Antibody Fv variants against a lipoyl-binding domain

The target is a lipoyl-binding domain-containing protein from Pseudomonadota. Its site is an acidic patch of strands and loops with several aromatic residues.

Target sequence: MSEIRIPEDCWDDDSEGAISTWYFDDGDKVESGDVVCEVMNEKVSTEITAPASGLLKIAVPAETPVKKGAVIASVSS

Starting Fv: VH: QVQLQQSGPRLVRPSQTLSLTCAISGDSVSTPGFAWSWIRQSPSRGLEWLGRTQYRREWSNDYAVSVKSRITVNPDTSRNQFTLQLNSVTPEDTALYYCARQKGRSRSGGFAYWGQGTLVTVSS VL: QSALTQPASVSGSPGQSITISCTGTSSDIGSRDYVSWYQQHPDKAPKVLLYDVSKRPSGVSSRFSGSKSGNTASLTISGLQAEDQADYHCSSYTDSNTYVFGGGTKLTVL

The predicted pose of the binder on its target:
């Protein structure tokens, strides 16, 4: 199982952001390197990629406040 | 609840452009991640995936090599539909045409939603 | 063309098991697990039976099962019933972001 996190360097300050959209549904099969969601704060939008291939398990739904470094999903094979 | 309703002409002359429309209800053509495809079926070639359009941050298309030089698939967000345009048709393009969407946003899941089919004959 | 290869026809008697093969290349079947199977009755659109080689959508009988070895995927129908008489198609997602289909298999239930 591989965790998907918002990168610690995703934006410059310590503000919360959110997942603006998921490009896959919970339980969908993804491949390593797939863009699985977009995260943003008021200034920055960043694509998040899957670290491994397997089934996506979403932990944080879109439009829910999140901090940098938070685990937002996992991939299990 | 996703439903796909096809429309378009059933007879097209050789060298003309085949144009078909697929109206979507129960979802939006621009929902990020969903891909919208055209698939055709003929006795000689069976089922044949032709191409798709998909929105994520921007619109993108993928087309089968066999038709890539002649095909365009366009979304129409104002009417919530997508179209097939196949140029320079020949009698070999005679087929039953379907629009389809996969179960989810993944490349997996199979084509779970299909239009009713439109039999297009290319003949003089 | 780069279509997947299926037998043109198979037959079986009620209660028996049958298997339909679907053979491609490493770029369309071998390296990934994106094989789907469809059942198609006359004058109807195809209906997905299996995806990701062996996964069944909700509402599909457990009599339908799938597997893959190398470049060949297989659909097995156990406990054959008259309503299983139909065309069966395999498909796969390729390395080049396209889908390919097999030529189809006509199953006759005797």
């Amino acid at each position: 199982m591989s965790e998907i996190r918002i990168p610690e360097d995703c934006w410059d300050d310590d503000s919360e952001g959110a997942i603006s959209t998921w490009y896959f549904d919970d339980g969908d099969k993804v491949e390593s390197g797939d863009v699985v969601c977009e995260v943003m704060n008021e200034k920055v939008s960043t694509e998040i990629t899957a670290p491994a291939s397997g089934l996506l398990k979403i932990a944080v739904p879109a439009e829910t406040p999140v901090k940098k470094g938070a685990v937002i999903a996992s991939v299990s094979s | 609840q996703v439903q796909l309703q096809q429309s378009g002409p059933r007879l097209v002359r050789p060298s003309q452009t085949l144009s078909l429309t697929c109206a979507i209800s129960g979802d939006s053509v621009s929902t990020p991640g969903f891909a919208w495809s055209w698939i055709r079926q003929s006795p000689s070639r069976g089922l044949e995936w032709l191409g798709r359009t998909q929105y994520r941050r921007e619109w993108s298309n993928d087309y089968a090599v066999s038709v890539k030089s002649r095909i365009t698939v366009n979304p129409d967000t104002s009417r919530n539909q997508f179209t097939l345009q196949l140029n320079s048709v020949t009698p070999e393009d005679t087929a039953l045409y379907y629009c389809a969407r996969q179960k989810g946003r993944s490349r997996s899941g199979g084509f779970a939603y299909w239009g009713q089919g439109t039999l297009v004959t290319v003949s003089s | 063309q780069s279509a997947l290869t299926q037998p043109a026809s198979v037959s079986g008697s009620p209660g028996q098991s049958i298997t339909i093969s679907c053979t491609g290349t490493s770029s369309d079947i071998g390296s990934r697990d994106y094989v789907s199977w469809y059942q198609q009755h006359p004058d109807k659109a195809p209906k997905v039976l299996l995806y990701d080689v062996s996964k069944r959508p909700s509402g599909v009988s457990s009599r339908f099962s799938g597997s893959k070895s190398g470049n060949t995927a297989s659909l097995t129908i156990s406990g054959l019933q008259a309503e299983d008489q139909a065309d069966y198609h395999c498909s796969s997602y390729t390395d080049s972001n396209t889908y390919v289909f097999g030529g189809g298999t006509k199953l006759t239930v005797l």

All structures and outcomes here are computed, with no measured affinities behind them. Binder residues carry H: (heavy) or L: (light), and target residues have no prefix. Numbering is sequential along each chain. The template is the best design so far.

In the starting model, CDR-H3 lies along W22 to D34. H:P32 and H:R56 rest against Y23, and H:R57 forms salt bridges with E38 and E47. CDR-L1 meets K29 and E31.

Trial 1 changes R to Y at position H:105, which sharply lowers predicted affinity. This CDR-H3 arginine hydrogen-bonds to the W22 backbone, lies across Y23, F24 and D25, and forms a salt bridge with D25. The variant cannot be placed reliably. Tyrosine could suit the aromatic neighbours, but it offers D25 no positive charge, a likely cause of the loss.

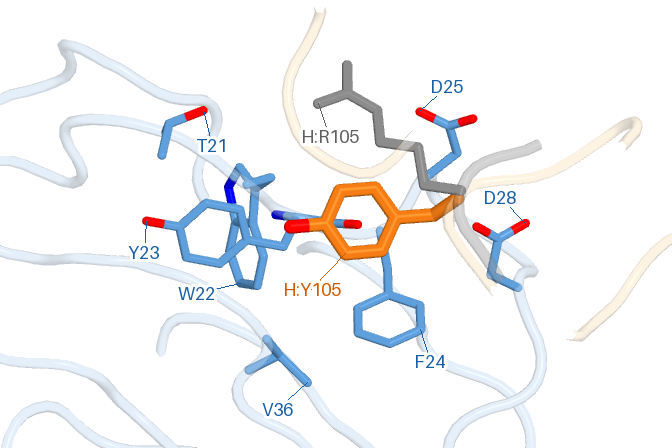
R to Y at H:105, overlaid on the template pose near W22 to D25, with the old side chain gray, the new one orange and target residues blue. Each close-up shows one of several predicted models, with close polar atoms joined by dashes; only those that persist from model to model count as bonds in the text.

Trial 2 combines G to H at H:104, R to H at H:105 and D to Y at L:52. With these in place, the Fv is expected to bind far worse. In the template, H:G104 only grazes D25, as L:D52 in CDR-L2 does K29. No dependable pose emerges. Losing the arginine is the obvious suspect, though the mutations are not separated here.

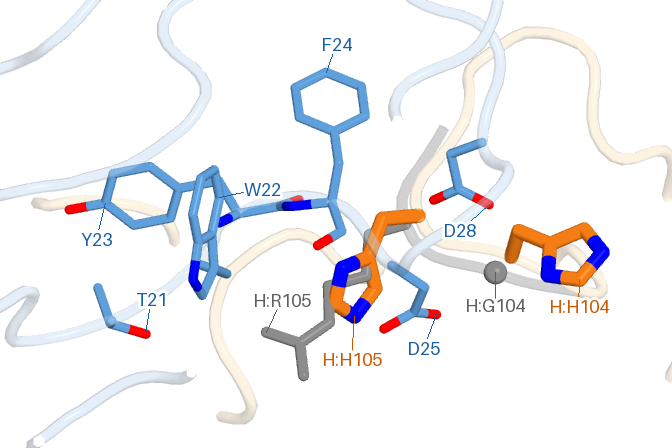
G to H at H:104 and R to H at H:105, overlaid on the template pose near W22 to D25.

Trial 3 makes R to H at H:105, R to G at H:107 and S to W at H:108. Modelled recognition of the target is much poorer. CDR-H3 gives up the side chains that pair with D25, E31 and D34, and gains a bulky ring where serine skims K29. The pose is uncertain, and lost charge or crowding could contribute.

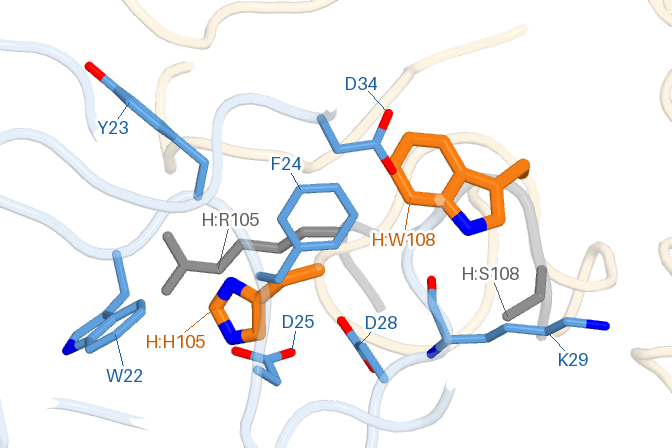
R to H at H:105 and S to W at H:108, overlaid on the template pose near D25, K29 and D34.

Trial 4 introduces F to Q at H:34, G to S at H:109 and K to R at L:55. Together they shift predicted binding very favorably, and the variant becomes the template. Neither heavy-chain position holds a steady target contact before or after. The CDR-L2 lysine has none either, whereas L:R55 hydrogen-bonds to the G27 backbone and leans on the target's L55. Elsewhere, H:R105 gains a backbone hydrogen bond to D28, and L:D33 loses its own to K29. Arginine's longer reach and flat, donor-rich tip plausibly help, but the gain belongs to the whole set.

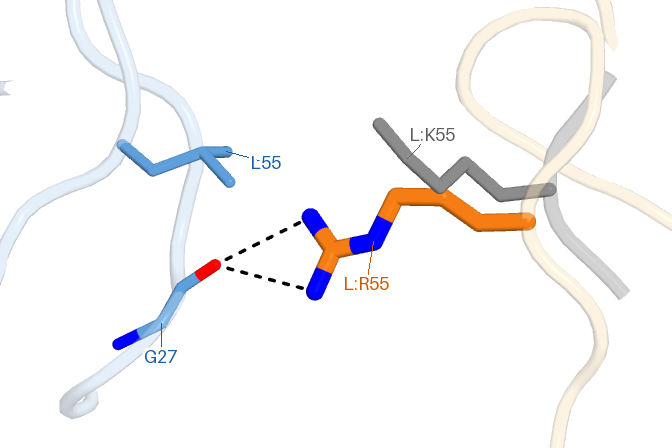
K to R at L:55, beside target residues G27 and L55.

Trial 5 changes R to S at position L:32. This binder is expected to bind far less avidly than the template. The CDR-L1 arginine forms a salt bridge with E31, and the variant has no reliable placement. Short, neutral serine cannot replace that pairing, which seems to matter even though H:R107 also engages E31.

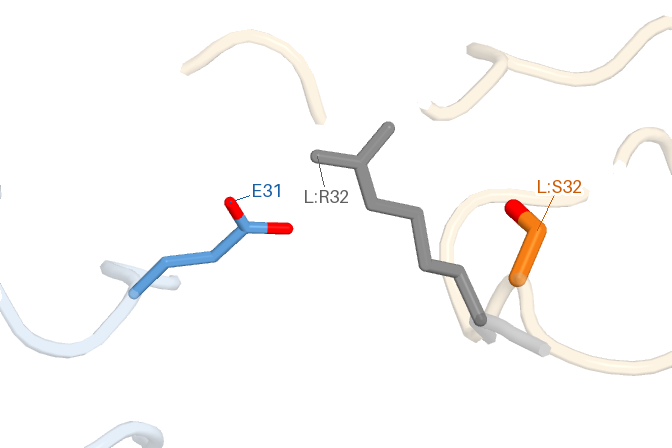
R to S at L:32, overlaid on the template pose near E31.

Trial 6 sets R to L at position H:105 against the template, and the predicted advantage goes heavily to the template. The arginine now bonds to the backbones of both W22 and F24 while pairing with D25. Leucine offers hydrophobic surface but no polar tip, and its pose is unresolved. Packing alone appears insufficient.

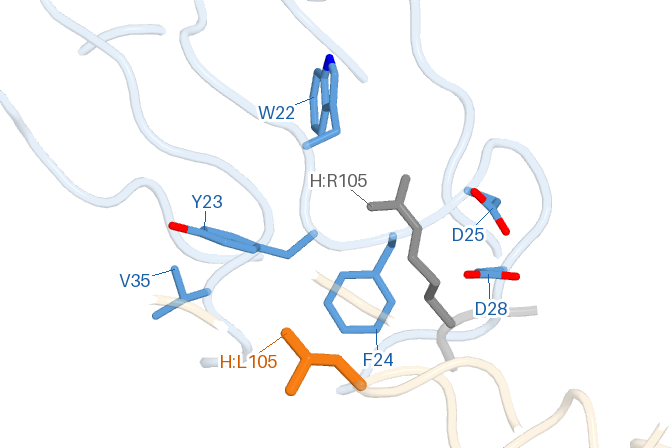
R to L at H:105, overlaid on the template pose near W22 to D25.

Trial 7 makes R to H at position H:105 alone, which greatly lowers computed affinity. No trustworthy pose results. Histidine can hydrogen-bond, but it is shorter and mostly neutral, so it probably cannot serve both the target backbone and D25. This mutation could by itself account for the losses in trials 2 and 3.

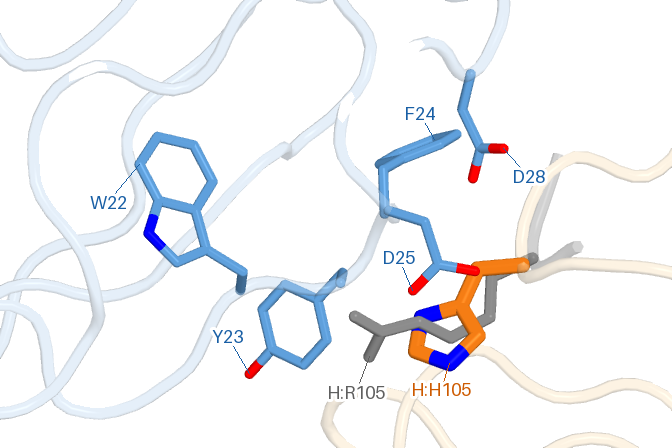
R to H at H:105, overlaid on the template pose near W22 to D25 and D28.

Trial 8 changes G to R at position H:104. With it in place, the Fv is predicted to bind much worse. Glycine only brushes D25 and D28, while arginine bonds to the D26 backbone and settles against D28 in a salt bridge. However, neighbouring H:R105 loses its backbone hydrogen bond to D28. Glycine may permit a loop shape worth more than the added contacts, so extra positive charge need not help on an acidic surface.

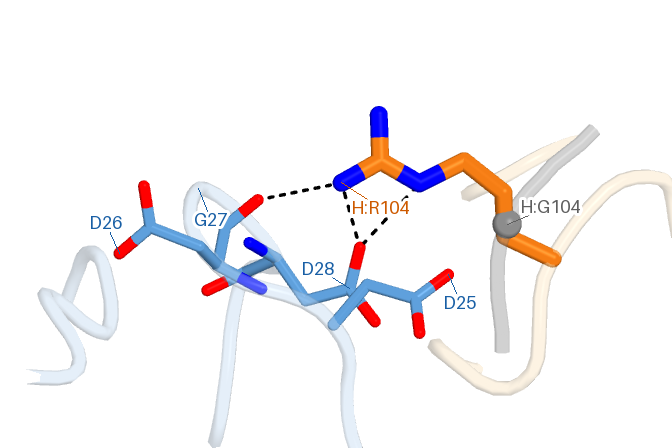
G to R at H:104, beside D25, D26, G27 and D28.

Trial 9 combines R to E at H:107, S to Y at H:109 and R to G at L:55. Predicted recognition is far poorer. In the template, H:R107 pairs with E31 and D34, L:R55 holds G27 and the target's L55, and H:S109 has no lasting contact. The variant's placement is uncertain. Glutamate would likely repel the acids, and glycine has no side chain to reach across, but neither effect is isolated.

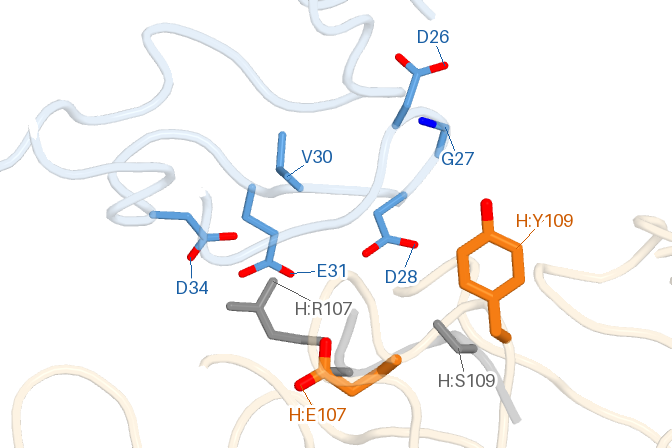
R to E at H:107 and S to Y at H:109, overlaid on the template pose near D28, E31 and D34.

Trial 10 introduces Q to Y at H:54, R to K at L:55 and T to V at L:94, shifting modelled binding very unfavorably. Of the original residues, only L:R55 steadily touches the target, and the variant yields no dependable pose. Returning to lysine may forfeit the G27 bond. Yet the starting Fv docks with that lysine, so the CDR-H2 and CDR-L3 mutations may also matter.

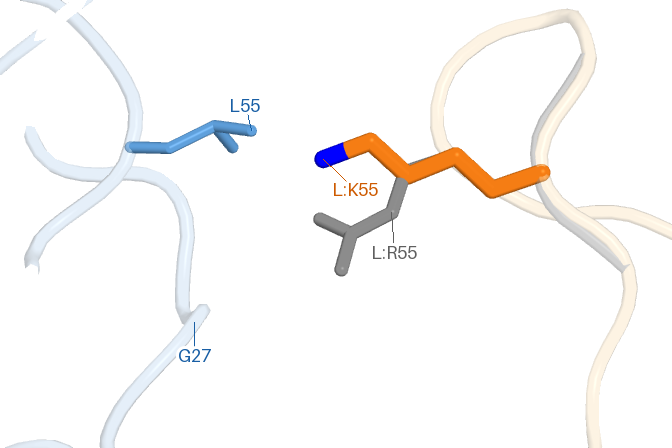
R to K at L:55, overlaid on the template pose near target residues G27 and L55.

Trial 11 changes S to L at position H:106. The variant is expected to bind much less avidly than the template. Serine nestles against F24 and D28, bonds through its backbone to D28, and hydrogen-bonds to the K29 backbone. The leucine variant cannot be positioned with confidence. Its side chain lacks a hydroxyl and may be too bulky.

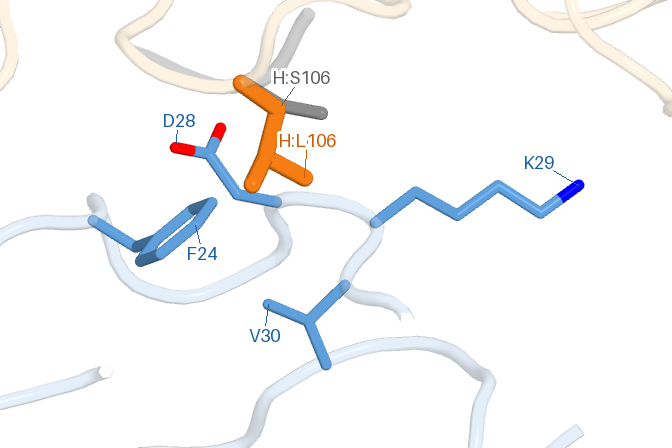
S to L at H:106, overlaid on the template pose near F24, D28 and K29.

Trial 12 compares S to V at position H:106 with the template, which keeps a wide predicted advantage. Again no reliable pose replaces serine's contacts. Valine is smaller than leucine but still branched and nonpolar, suggesting that the position needs serine's small size, its hydroxyl, or both.

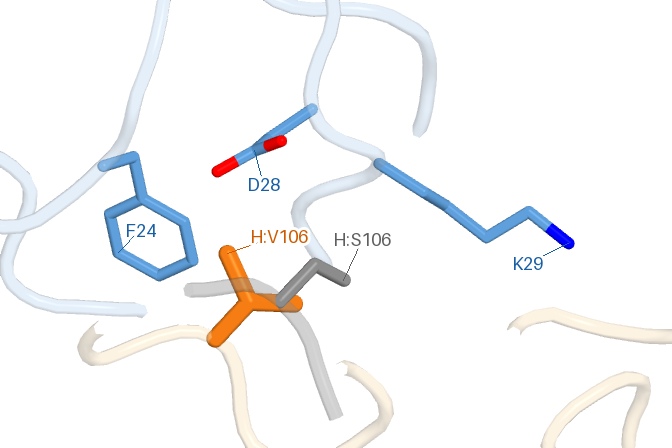
S to V at H:106, beside F24, D28 and K29.

Trial 13 makes G to P at position H:33, which steeply lowers predicted affinity. This CDR-H1 glycine only grazes Y23, too little to explain the result, and the variant's pose is uncertain. A second proline directly after H:P32 may force an unsuitable loop shape.

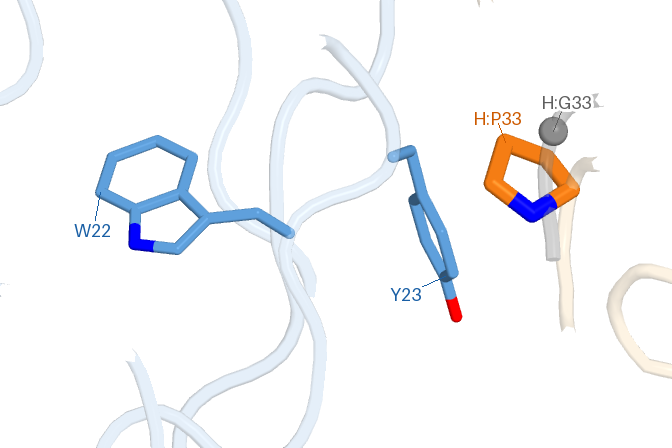
G to P at H:33, beside W22 and Y23.

Trial 14 changes R to L at position H:56. With it in place, the Fv is predicted to bind better, and it becomes the template. Both side chains rest on Y23 from CDR-H2, and the gain comes despite H:R57 losing its salt bridge with E38. H:R56 has no salt bridge to the target, so leucine may cover the aromatic ring without the cost of partly burying a charge.

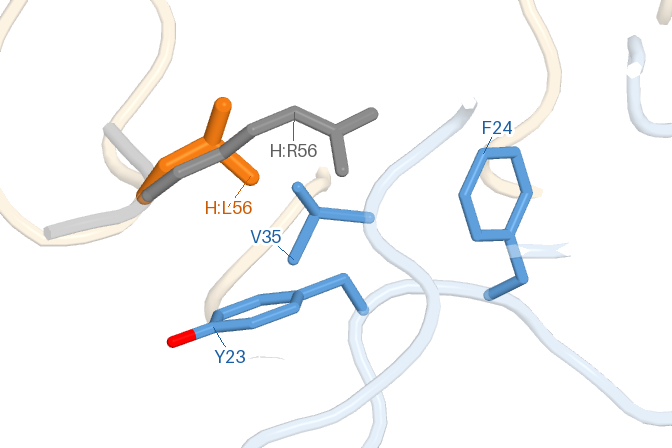
R to L at H:56, beside Y23, F24 and V35.

Trial 15 makes R to I at position L:55, and computed recognition is much poorer. Arginine bonds to the G27 backbone and touches the target's L55, whereas isoleucine keeps no steady contact. Reach and hydrogen bonding seem to count for more than a hydrophobic match to that leucine. This single mutation supports a role for L:R55 in trial 4.

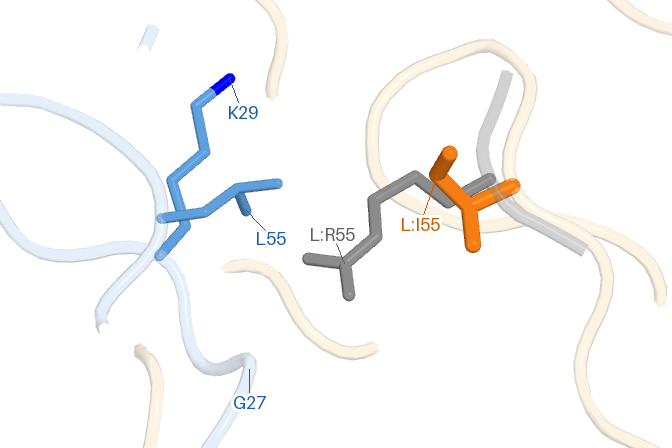
R to I at L:55, beside target residues G27, K29 and L55.

The best design is the trial 14 variant, carrying F to Q at H:34, R to L at H:56, G to S at H:109 and K to R at L:55. It ranks far above the start, with a confidently predicted interface.

Final Fv: VH: QVQLQQSGPRLVRPSQTLSLTCAISGDSVSTPGQAWSWIRQSPSRGLEWLGRTQYLREWSNDYAVSVKSRITVNPDTSRNQFTLQLNSVTPEDTALYYCARQKGRSRSSGFAYWGQGTLVTVSS VL: QSALTQPASVSGSPGQSITISCTGTSSDIGSRDYVSWYQQHPDKAPKVLLYDVSRRPSGVSSRFSGSKSGNTASLTISGLQAEDQADYHCSSYTDSNTYVFGGGTKLTVL

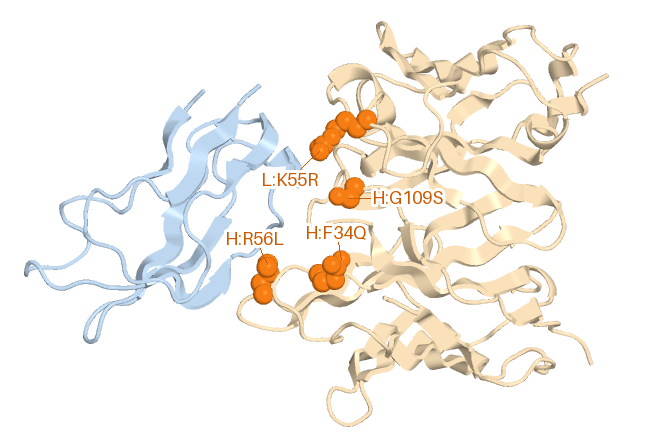
The final complex, with the target pale blue, the binder pale orange and side chains that differ from the start as orange spheres.

The predictions favor an interface centred on CDR-H3: arginine at H:105 for D25 and the W22 and F24 backbones, and small, polar serine at H:106. Arginine at H:107 pairs with E31 and D34, though it is never mutated alone. On the light chain they favor arginine at L:32 for E31 and at L:55 for the G27 backbone. Against Y23, they prefer leucine to arginine at H:56. H:P32, H:R57, L:Y34 and L:D52 complete the modelled interface.

They disfavor neutral replacements for the arginines at H:105, L:32 and L:55, branched hydrophobic residues at H:106, and probably acidic residues facing E31 and D34. They also favor keeping glycine over proline at H:33 and over arginine at H:104, where loop shape may matter more than added contacts.